The starting design was an antibody Fv set against a bacterial thioredoxin-like fold domain-containing protein. All structures and effects described here were predicted, and no measured binding data entered into them.

Target: MQIKVIGTGCDKCDKLYGNTQEALTELGIEAQLEKVEDLLEIVKLGVMTSPSLMIDGKLVVSGQVVSKDKIKKLLRP

Starting design: VH: EVQLVESGGGLVKPGGSLKLSCTASGFTLSTYETSWVRQTPEKRLEWVAFIEVYNDNAYYPDTVKGRFTISRDNAENTLYLQMSSLKSEDTAIYYCARNYQGDMDYWGLGTTLTVSS VL: DIQMTQSPSSLSASLGGRVTITCKASQDVDKLLAWYQHKPGKGPRLLIHYADKLQPGIPSRFSGSGSGRDYSFSISNLEPEDVATYYCLQTYDDYSFGAGTKLELK

This is the structural model for those sequences.
């Protein structure tokens, strides 16, 4: 499972990243969690709102921080 | 300049339905998240809907979930709020707003919904 | 659900004075808190985002501070155009407004 937190290094981006990490830990899910902050890489992903969350190439949250509980729901099939 | 213009408010009886519109200019809805917020007669502000720009995911508080639907038409640059099963407590001025990084940075002037017998 | 407790509900102050409004969140909102000005017949105006960052075009006599659950908003050198209702908004988990503070001039 590959998970990307997308944004240009904003404080809300750091919060979304932290909430995602906590959700993964609480569910016992192993995933590659990365923060995508480089503008060129963000443009290549086609996601210009921040912060955003992508799970296995699918954009599941855009332009906001969501709680770890909401992320846990997004991680469960 | 960024502008948002709400319309479609009116007087509706309890249990009725109404669809609000919000036409945007100076930016395109395809590039910004957007929200609906209402001001009650008691002057409280209450968030009622948020829609993501890329995937049309919508979010609502429990007070309106299942009764209100946010949507948009990018070709008309217009945001909508479909409201059903209206109650007297839904009486308010309804604003649409543009979101930037989660903050609502530009708002319309509002349109008034009155739900009364 | 995050509840925002805003105090006071109303204020009366003199021109040139200073006022302070507080918001307390029911849980840590990690500075994801904004302050809005609202005048009748207009839409709310965003003044401050991320607890203490001034929006472009907003005078520096407006300020915000705080962290965790406790946030403050101040206006110095009060002017007649500052007569309005002021609201805090948390954006950490969904959106919750404080009840508002109505500011009047003596």
């Amino acid at each position: 499972m590959q998970i990307k937190v997308i944004g240009t290094g904003c404080d809300k981006c750091d919060k979304l990243y932290g909430n995602t990490q906590e959700a993964l830990t609480e569910l016992g899910i192993e995933a590659q969690l990365e923060k995508v902050e480089d503008l060129l890489e963000i443009v290549k992903l086609g996601v210009m709102t921040s912060p955003s969350l992508m799970i296995d190439g699918k954009l599941v949250v855009s332009g906001q921080v969501v709680s770890k509980d909401k992320i846990k729901k997004l991680l469960r099939p | 300049e960024v502008q948002l213009v709400e319309s479609g408010g009116g007087l509706v009886k309890p249990g009725g339905s109404l669809k609000l519109s919000c036409t945007a200019s100076g930016f395109t809805l395809s590039t910004y998240e957007t929200s609906w917020v209402r001001q009650t007669p008691e002057k409280r502000l209450e968030w009622v809907a948020f829609i993501e720009v890329y995937n049309d995911n919508a979010y609502y508080p429990d007070t309106v979930k299942g009764r209100f639907t946010i949507s948009r038409d990018n070709a008309e640059n217009t945001l909508y709020l479909q409201m059903s099963s209206l109650k007297s407590e839904d009486t308010a001025i309804y604003y649409c707003a543009r979101n930037y990084q989660g903050d609502m940075d530009y708002w319309g002037l509002g349109t008034t919904l009155t739900v009364s017998s | 659900d995050i509840q925002m407790t805003q105090s006071p509900s109303s204020l009366s102050a003199s021109l040139g004075g200073r006022v302070t409004i507080t918001c307390k969140a029911s849980q840590d909102v990690d500075k994801l808190l904004a302050w809005y000005q609202h005048k009748p017949g207009k839409g709310p105006r965003l003044l401050i985002h991320y607890a203490d960052k001034l929006q472009p075009g907003i005078p520096s006599r407006f300020s915000g501070s705080g962290s965790g659950r406790d946030y403050s908003f101040s206006i110095s050198n009060l002017e007649p155009e500052d007569v309005a209702t002021y609201y805090c908004l948390q954006t950490y988990d969904d959106y919750s407004f404080g009840a508002g503070t109505k500011l009047e001039l003596k």

With each chain numbered sequentially, heavy CDR-H1 and CDR-H2 lay against the target's loops and strand around Thr49, Ser62 and Gln64. CDR-H3 reached target Lys12, Ser50 and Gly63. The light chain faced the target's helical Asp11, Lys12, Lys15 and Lys70. This design was the first template, the best so far against which a trial was compared.

## Trial 1: light 30

Light Asp30Leu replaced a CDR-L1 residue that formed a salt bridge with target Lys15. Predicted binding was weaker than the template's. No reliable pose emerged, perhaps because leucine offered the lysine no countercharge.

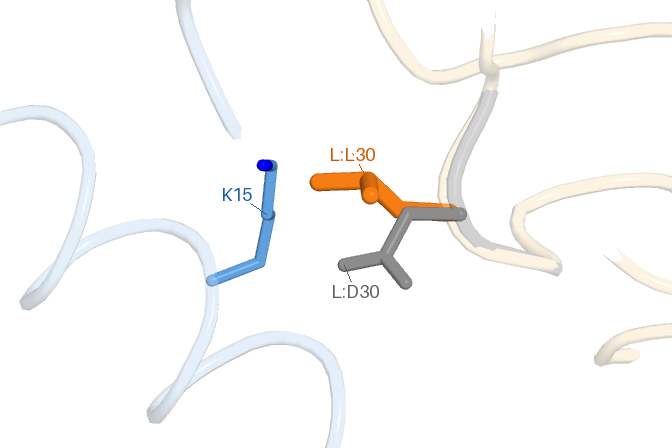
Light Asp30Leu overlaid on the template's pose near target Lys15, with the old side chain gray, the new orange and the target blue. Only one of the repeated predictions is pictured each time, with dashes for its possible hydrogen bonds; a bond that most other predictions lack is treated as absent in the text.

## Trial 2: heavy 58

Heavy Ala58Thr changed a CDR-H2 residue with no steady target contact. This form was predicted to perform better and became the template. Threonine made no steady contact either, so the contacts left the gain unexplained.

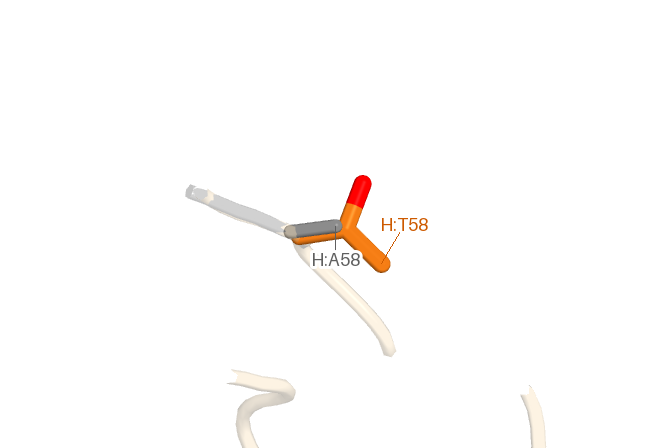
Heavy Ala58Thr, with no target residue close enough to draw.

## Trial 3: heavy 102

Heavy Gly102Phe altered CDR-H3 where its backbone hydrogen-bonded to that of target Gly63. The variant was predicted to underperform the template badly. Its placement was uncertain; so close a backbone approach probably left no room for a ring.

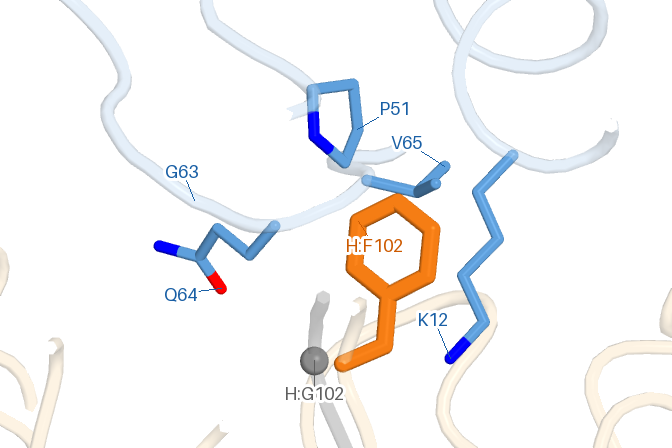
Heavy Gly102Phe overlaid on the template's pose beside target Pro51, Gly63 and Gln64.

## Trial 4: heavy 100 and light 50

Heavy Tyr100Lys/light Tyr50Phe changed a CDR-H3 residue without steady contacts and a CDR-L2 ring resting on target Asp11 and Lys12. Modelled binding was stronger, and both replacements were carried forward.

Heavy Lys100 stayed uninvolved in contacts, while light Phe50 also reached target Lys15, plausibly suiting the lysines' hydrocarbon stems. Heavy Gln101 gained packing against target Pro51, and light Tyr92 and Tyr95 gained hydrogen bonds to target Ser67 and Gln64, respectively. Neither replacement could be credited alone.

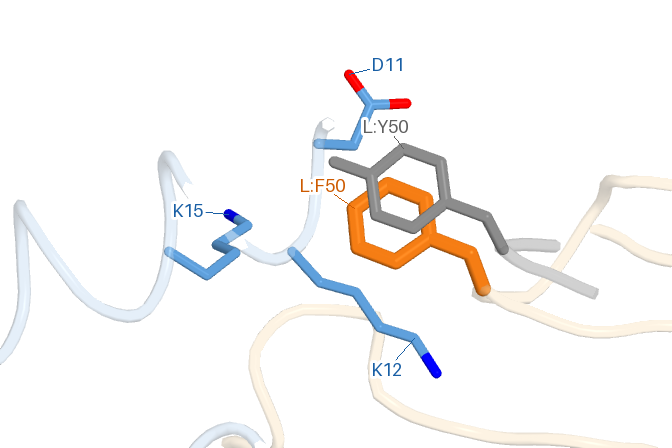
Light Tyr50Phe with target Asp11, Lys12 and Lys15.

## Trial 5: light 92 and 95

Light Tyr92Gln/Tyr95His replaced two CDR-L3 rings: the first lay against target Ser67 with a backbone hydrogen bond, and the second bonded to target Gln64. Predicted performance was on a par with the template, which was retained. Light Gln92 only grazed the target and His95 made no steady contact, suggesting that those bonds were dispensable or their loss was offset.

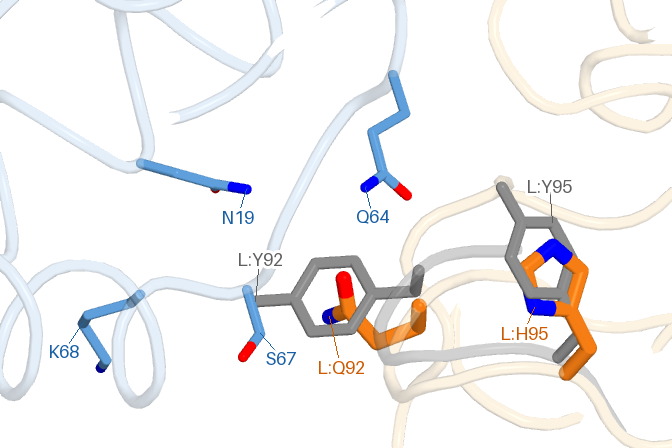
Light Tyr92Gln/Tyr95His near target Gln64 and Ser67.

## Trial 6: light 32

Light Leu32Asp changed a CDR-L1 residue packed against target Lys12 and Val65. The variant fell far short of the template in prediction. Aspartate formed a salt bridge with target Lys15, but the original packing vanished, as did the hydrogen bonds from light Tyr92 and Tyr95. A new charge pair apparently could not make up for hydrophobic contact.

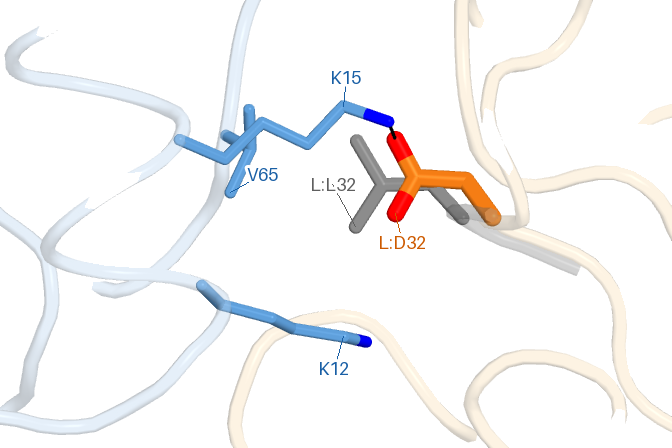
Light Leu32Asp with target Lys12, Lys15 and Val65.

## Trial 7: heavy 53 and 57

Heavy Val53Gln/Asn57Tyr altered CDR-H2, where valine brushed target Thr49 and Ser62 and asparagine bonded to the backbone of target Val60. Computed binding was far weaker than the template's. No dependable pose was found, and either larger side chain might have crowded the target's strand.

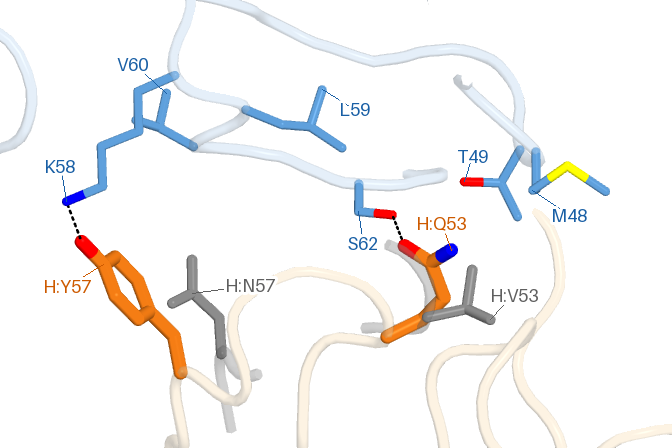
Heavy Val53Gln/Asn57Tyr near target Thr49, Val60 and Ser62.

## Trial 8: light 30 and 32

Light Asp30Thr/Leu32Lys replaced both the salt-bridge partner of target Lys15 and the leucine against target Lys12 and Val65. This form was predicted to perform much worse. It had no clear pose, plausibly because it removed an acid and added a positive charge beside two target lysines.

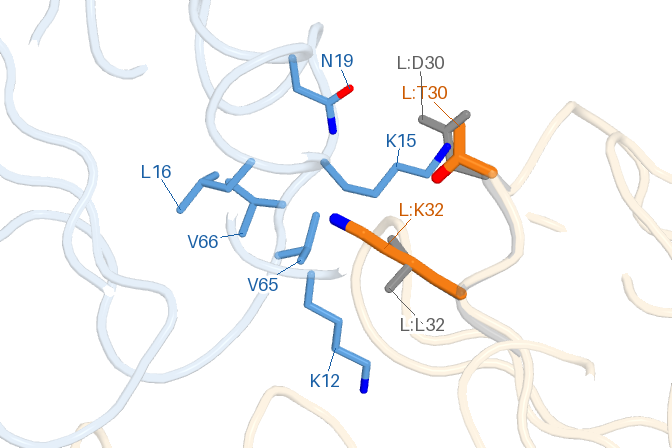
Light Asp30Thr/Leu32Lys overlaid on the template's pose near target Lys12, Lys15 and Val65.

## Trial 9: light 53

Light Lys53His changed the CDR-L2 salt-bridge partner of target Asp11. The variant was predicted to match the template and was not adopted. Histidine hydrogen-bonded to the same aspartate, so a polar partner seemed sufficient.

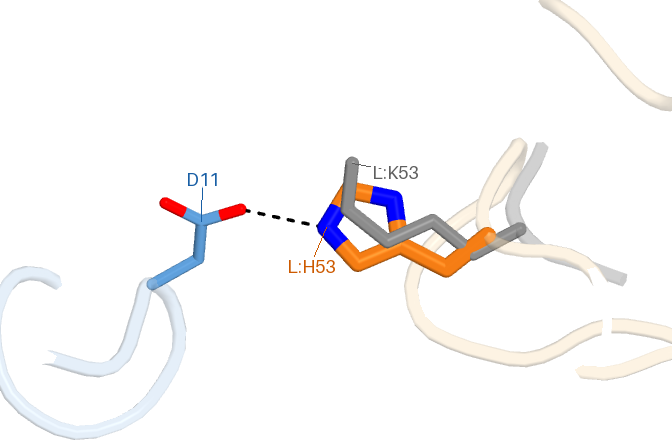
Light Lys53His with target Asp11.

## Trial 10: heavy 59 and light 32

Heavy Tyr59Arg/light Leu32Tyr replaced a CDR-H2 ring skimming target Val60, Gln64 and Lys70, and the leucine against target Lys12 and Val65. Predicted binding dropped far below the template's. The pose was unresolved; arginine may have repelled target Lys70, or tyrosine may have overfilled the leucine's space.

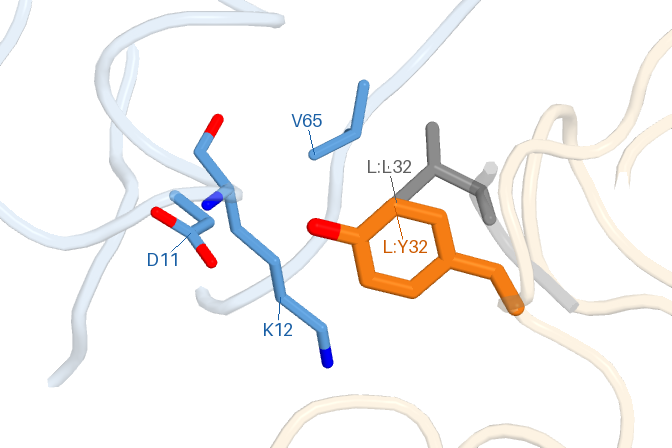
Light Leu32Tyr with target Asp11, Lys12 and Val65.

## Trial 11: light 92

Light Tyr92Arg replaced the ring lying against target Ser67, where the two backbones hydrogen-bonded. This form performed better in prediction and became the template. Arginine only brushed target Val65, Val66 and Ser67, while heavy Glu33 gained packing against target Gly63. The benefit may therefore have been indirect, through how the antibody settled.

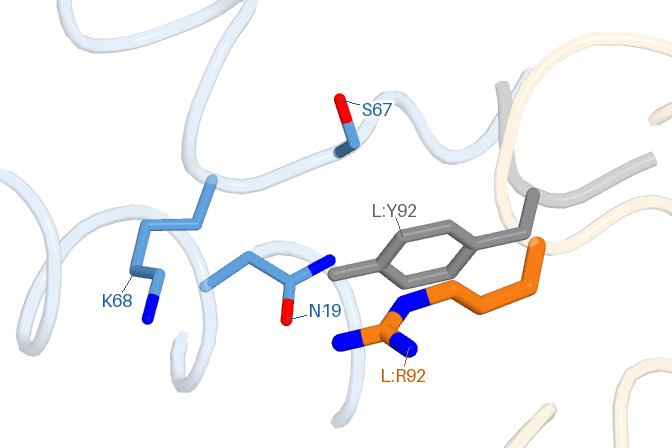
Light Tyr92Arg near target Asn19, Ser67 and Lys68.

## Trial 12: heavy 29 and 58

Heavy Leu29Ile/Thr58Ala changed a CDR-H1 residue and restored the original alanine; neither position had steady target contacts. The variant was predicted to underperform the template. Both positions stayed out of contact, and heavy Tyr54 even gained a bond to target Met48's backbone. The decline fitted the earlier preference for threonine, although isoleucine could have contributed.

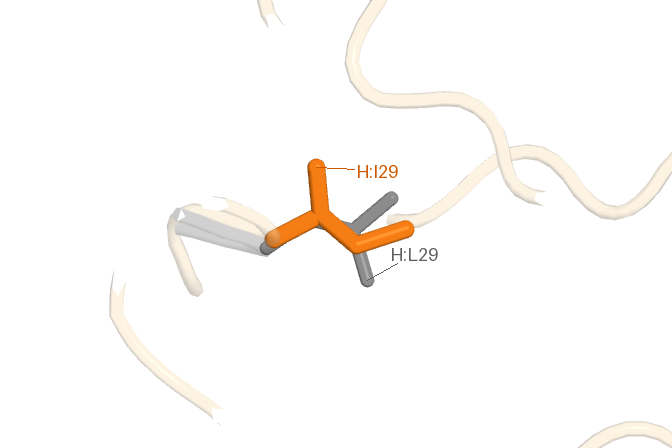
Heavy Leu29Ile, with no target residue within drawing range.

## Trial 13: heavy 55 and 59

Heavy Asn55Asp/Tyr59Gly altered a CDR-H2 hydrogen bond to target Leu59's backbone and removed the ring skimming the strand and target Lys70. Modelled binding was much weaker than the template's. No trustworthy pose remained. Aspartate lacks asparagine's hydrogen-bond donor and glycine can loosen a loop, so either could have been responsible.

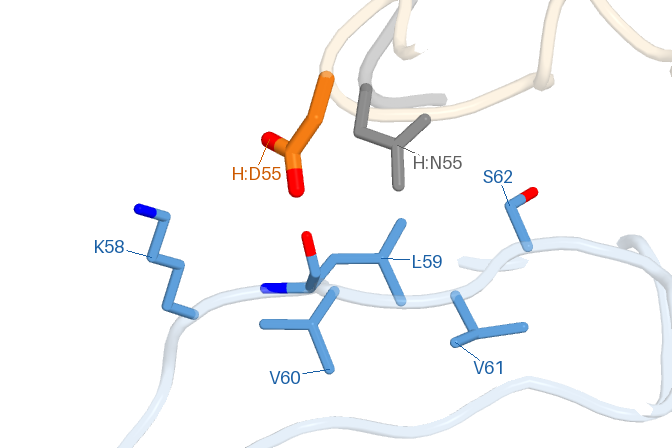
Heavy Asn55Asp overlaid on the template's pose near target Lys58, Leu59 and Val60.

## Trial 14: heavy 54 and 105

Heavy Tyr54Lys/Asp105Glu changed a CDR-H2 ring packed against target Val47, Met48, Thr49 and Leu59, and a CDR-H3 residue without steady contacts. Predicted performance improved, and both replacements entered the template. Heavy Lys54 traded that packing for a hydrogen bond to target Gly46's backbone, while Glu105 remained out of contact. A long, flexible donor may have suited this loop, though its effect was not isolated.

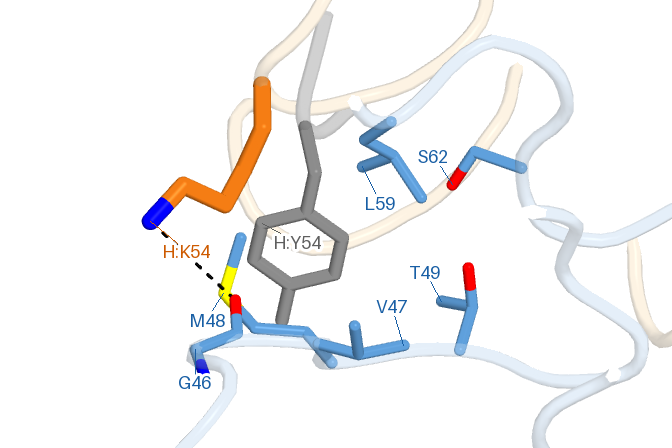
Heavy Tyr54Lys near target Gly46, Val47, Met48 and Thr49.

## Trial 15: light 92

Light Arg92Tyr restored the original ring where arginine grazed target Val65 to Ser67. The variant was predicted to bind less well than the template. Tyrosine packed against target Ser67, but heavy Tyr59, heavy Gln101 and light Leu32 lost contacts with target Lys70, Ser50 and Lys15, respectively. Closer local contact seemingly came at the wider interface's expense.

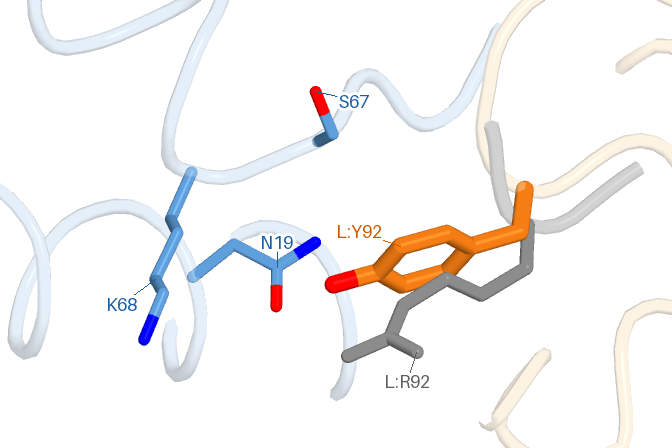
Light Arg92Tyr near target Asn19, Ser67 and Lys68.

## Trial 16: light 53 and 92

Light Lys53Arg/Arg92Pro replaced the salt-bridge partner of target Asp11 and the arginine near target Ser67. Computed binding was far weaker than the template's. The salt bridge survived and proline still grazed the target, but heavy Glu33, heavy Gln101 and light Leu32 each lost a contact. Proline may have distorted CDR-L3, although it was never tried alone.

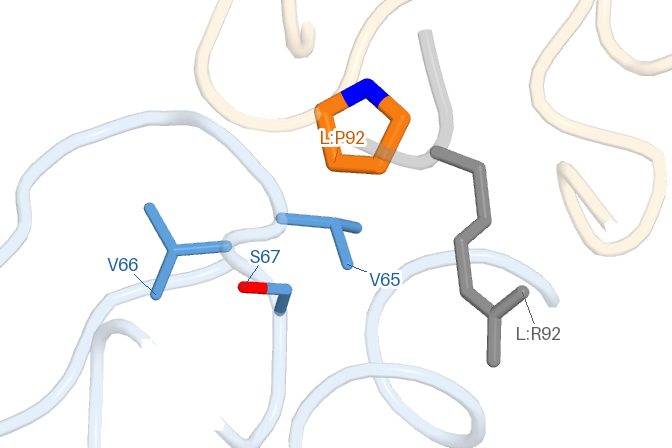
Light Arg92Pro with target Val65, Val66 and Ser67.

## Trial 17: heavy 50 and light 30

Heavy Phe50Tyr/light Asp30Glu enlarged a CDR-H2 ring against target Gln64 and the acid paired with target Lys15. This form was predicted to perform far worse than the template. Both contacts persisted and the new hydroxyl bonded to target Ser62's backbone, yet heavy Glu33, Asn57 and Tyr59 lost contacts. Either enlargement might have nudged the heavy chain out of position.

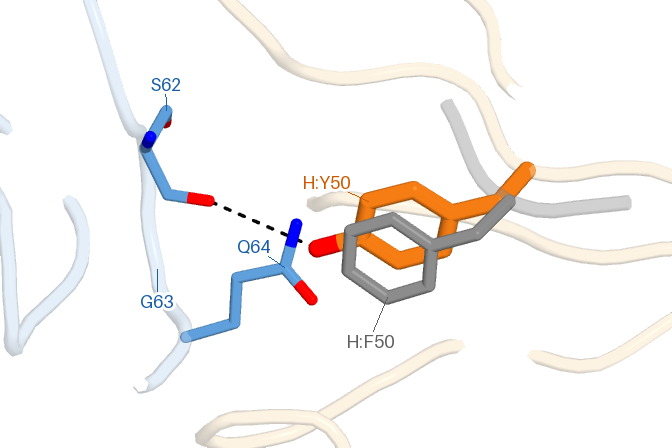
Heavy Phe50Tyr with target Ser62, Gly63 and Gln64.

## Trial 18: light 94

Light Asp94Asn neutralized a CDR-L3 residue that formed a salt bridge with target Lys70. In prediction it matched the template, which stayed unchanged. Asparagine hydrogen-bonded to that lysine, and neighboring light Asp93 probably supplied enough charge.

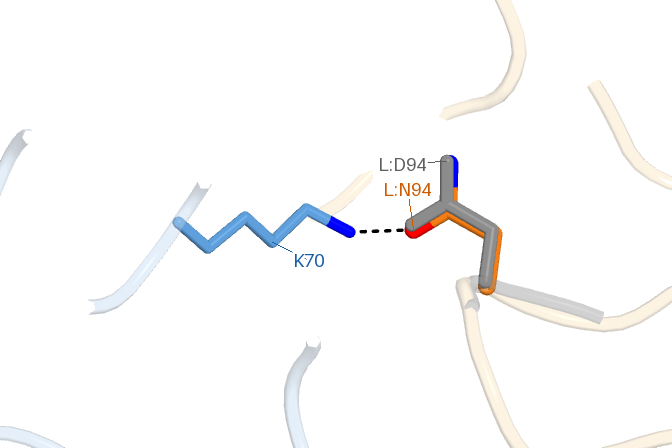
Light Asp94Asn with target Lys70.

## What the predictions favored

The best design came from trial 14 and was predicted to bind far better than the start. It carried heavy Tyr54Lys/Ala58Thr/Tyr100Lys/Asp105Glu and light Tyr50Phe/Tyr92Arg.

Final design: VH: EVQLVESGGGLVKPGGSLKLSCTASGFTLSTYETSWVRQTPEKRLEWVAFIEVKNDNTYYPDTVKGRFTISRDNAENTLYLQMSSLKSEDTAIYYCARNKQGDMEYWGLGTTLTVSS VL: DIQMTQSPSSLSASLGGRVTITCKASQDVDKLLAWYQHKPGKGPRLLIHFADKLQPGIPSRFSGSGSGRDYSFSISNLEPEDVATYYCLQTRDDYSFGAGTKLELK

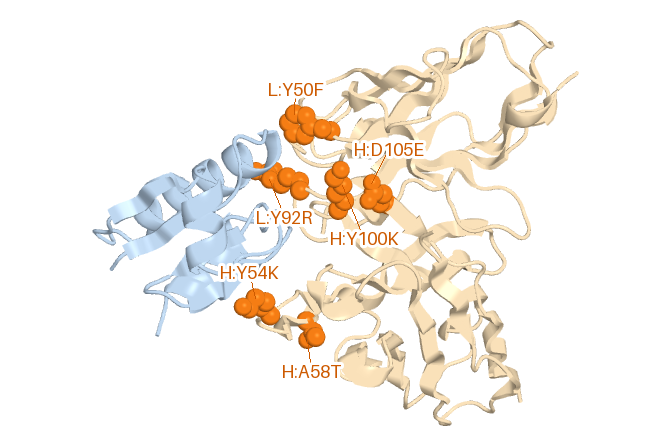
The final complex, with the target pale blue, the binder pale orange and the changed side chains as orange spheres.

The predictions favored a close, largely polar fit along the target's strand and loops. Heavy Glu33, Glu52 and Gln101, never varied, bonded to target Thr49, Ser50, Ser62 and Gln64. Heavy Lys54, Asn55 and Asn57 bonded to target backbone, with Phe50 and Tyr59 packing nearby and Gly102 meeting target Gly63.

Around the target's lysines, the favored design combined acids at heavy 103 and light 30 and 93 with hydrophobic packing from light Leu32 and Phe50. Neutral hydrogen-bonding partners sufficed at light 53 or 94. Heavy Thr58 and light Arg92 were preferred despite little or no direct contact.

The predictions argued against bulk at heavy 102, leucine in place of the acid at light 30, and charge at light 32. Proline at light 92 and enlargements at heavy 50, 53 and 57 also warranted caution, though these were tried only in combinations.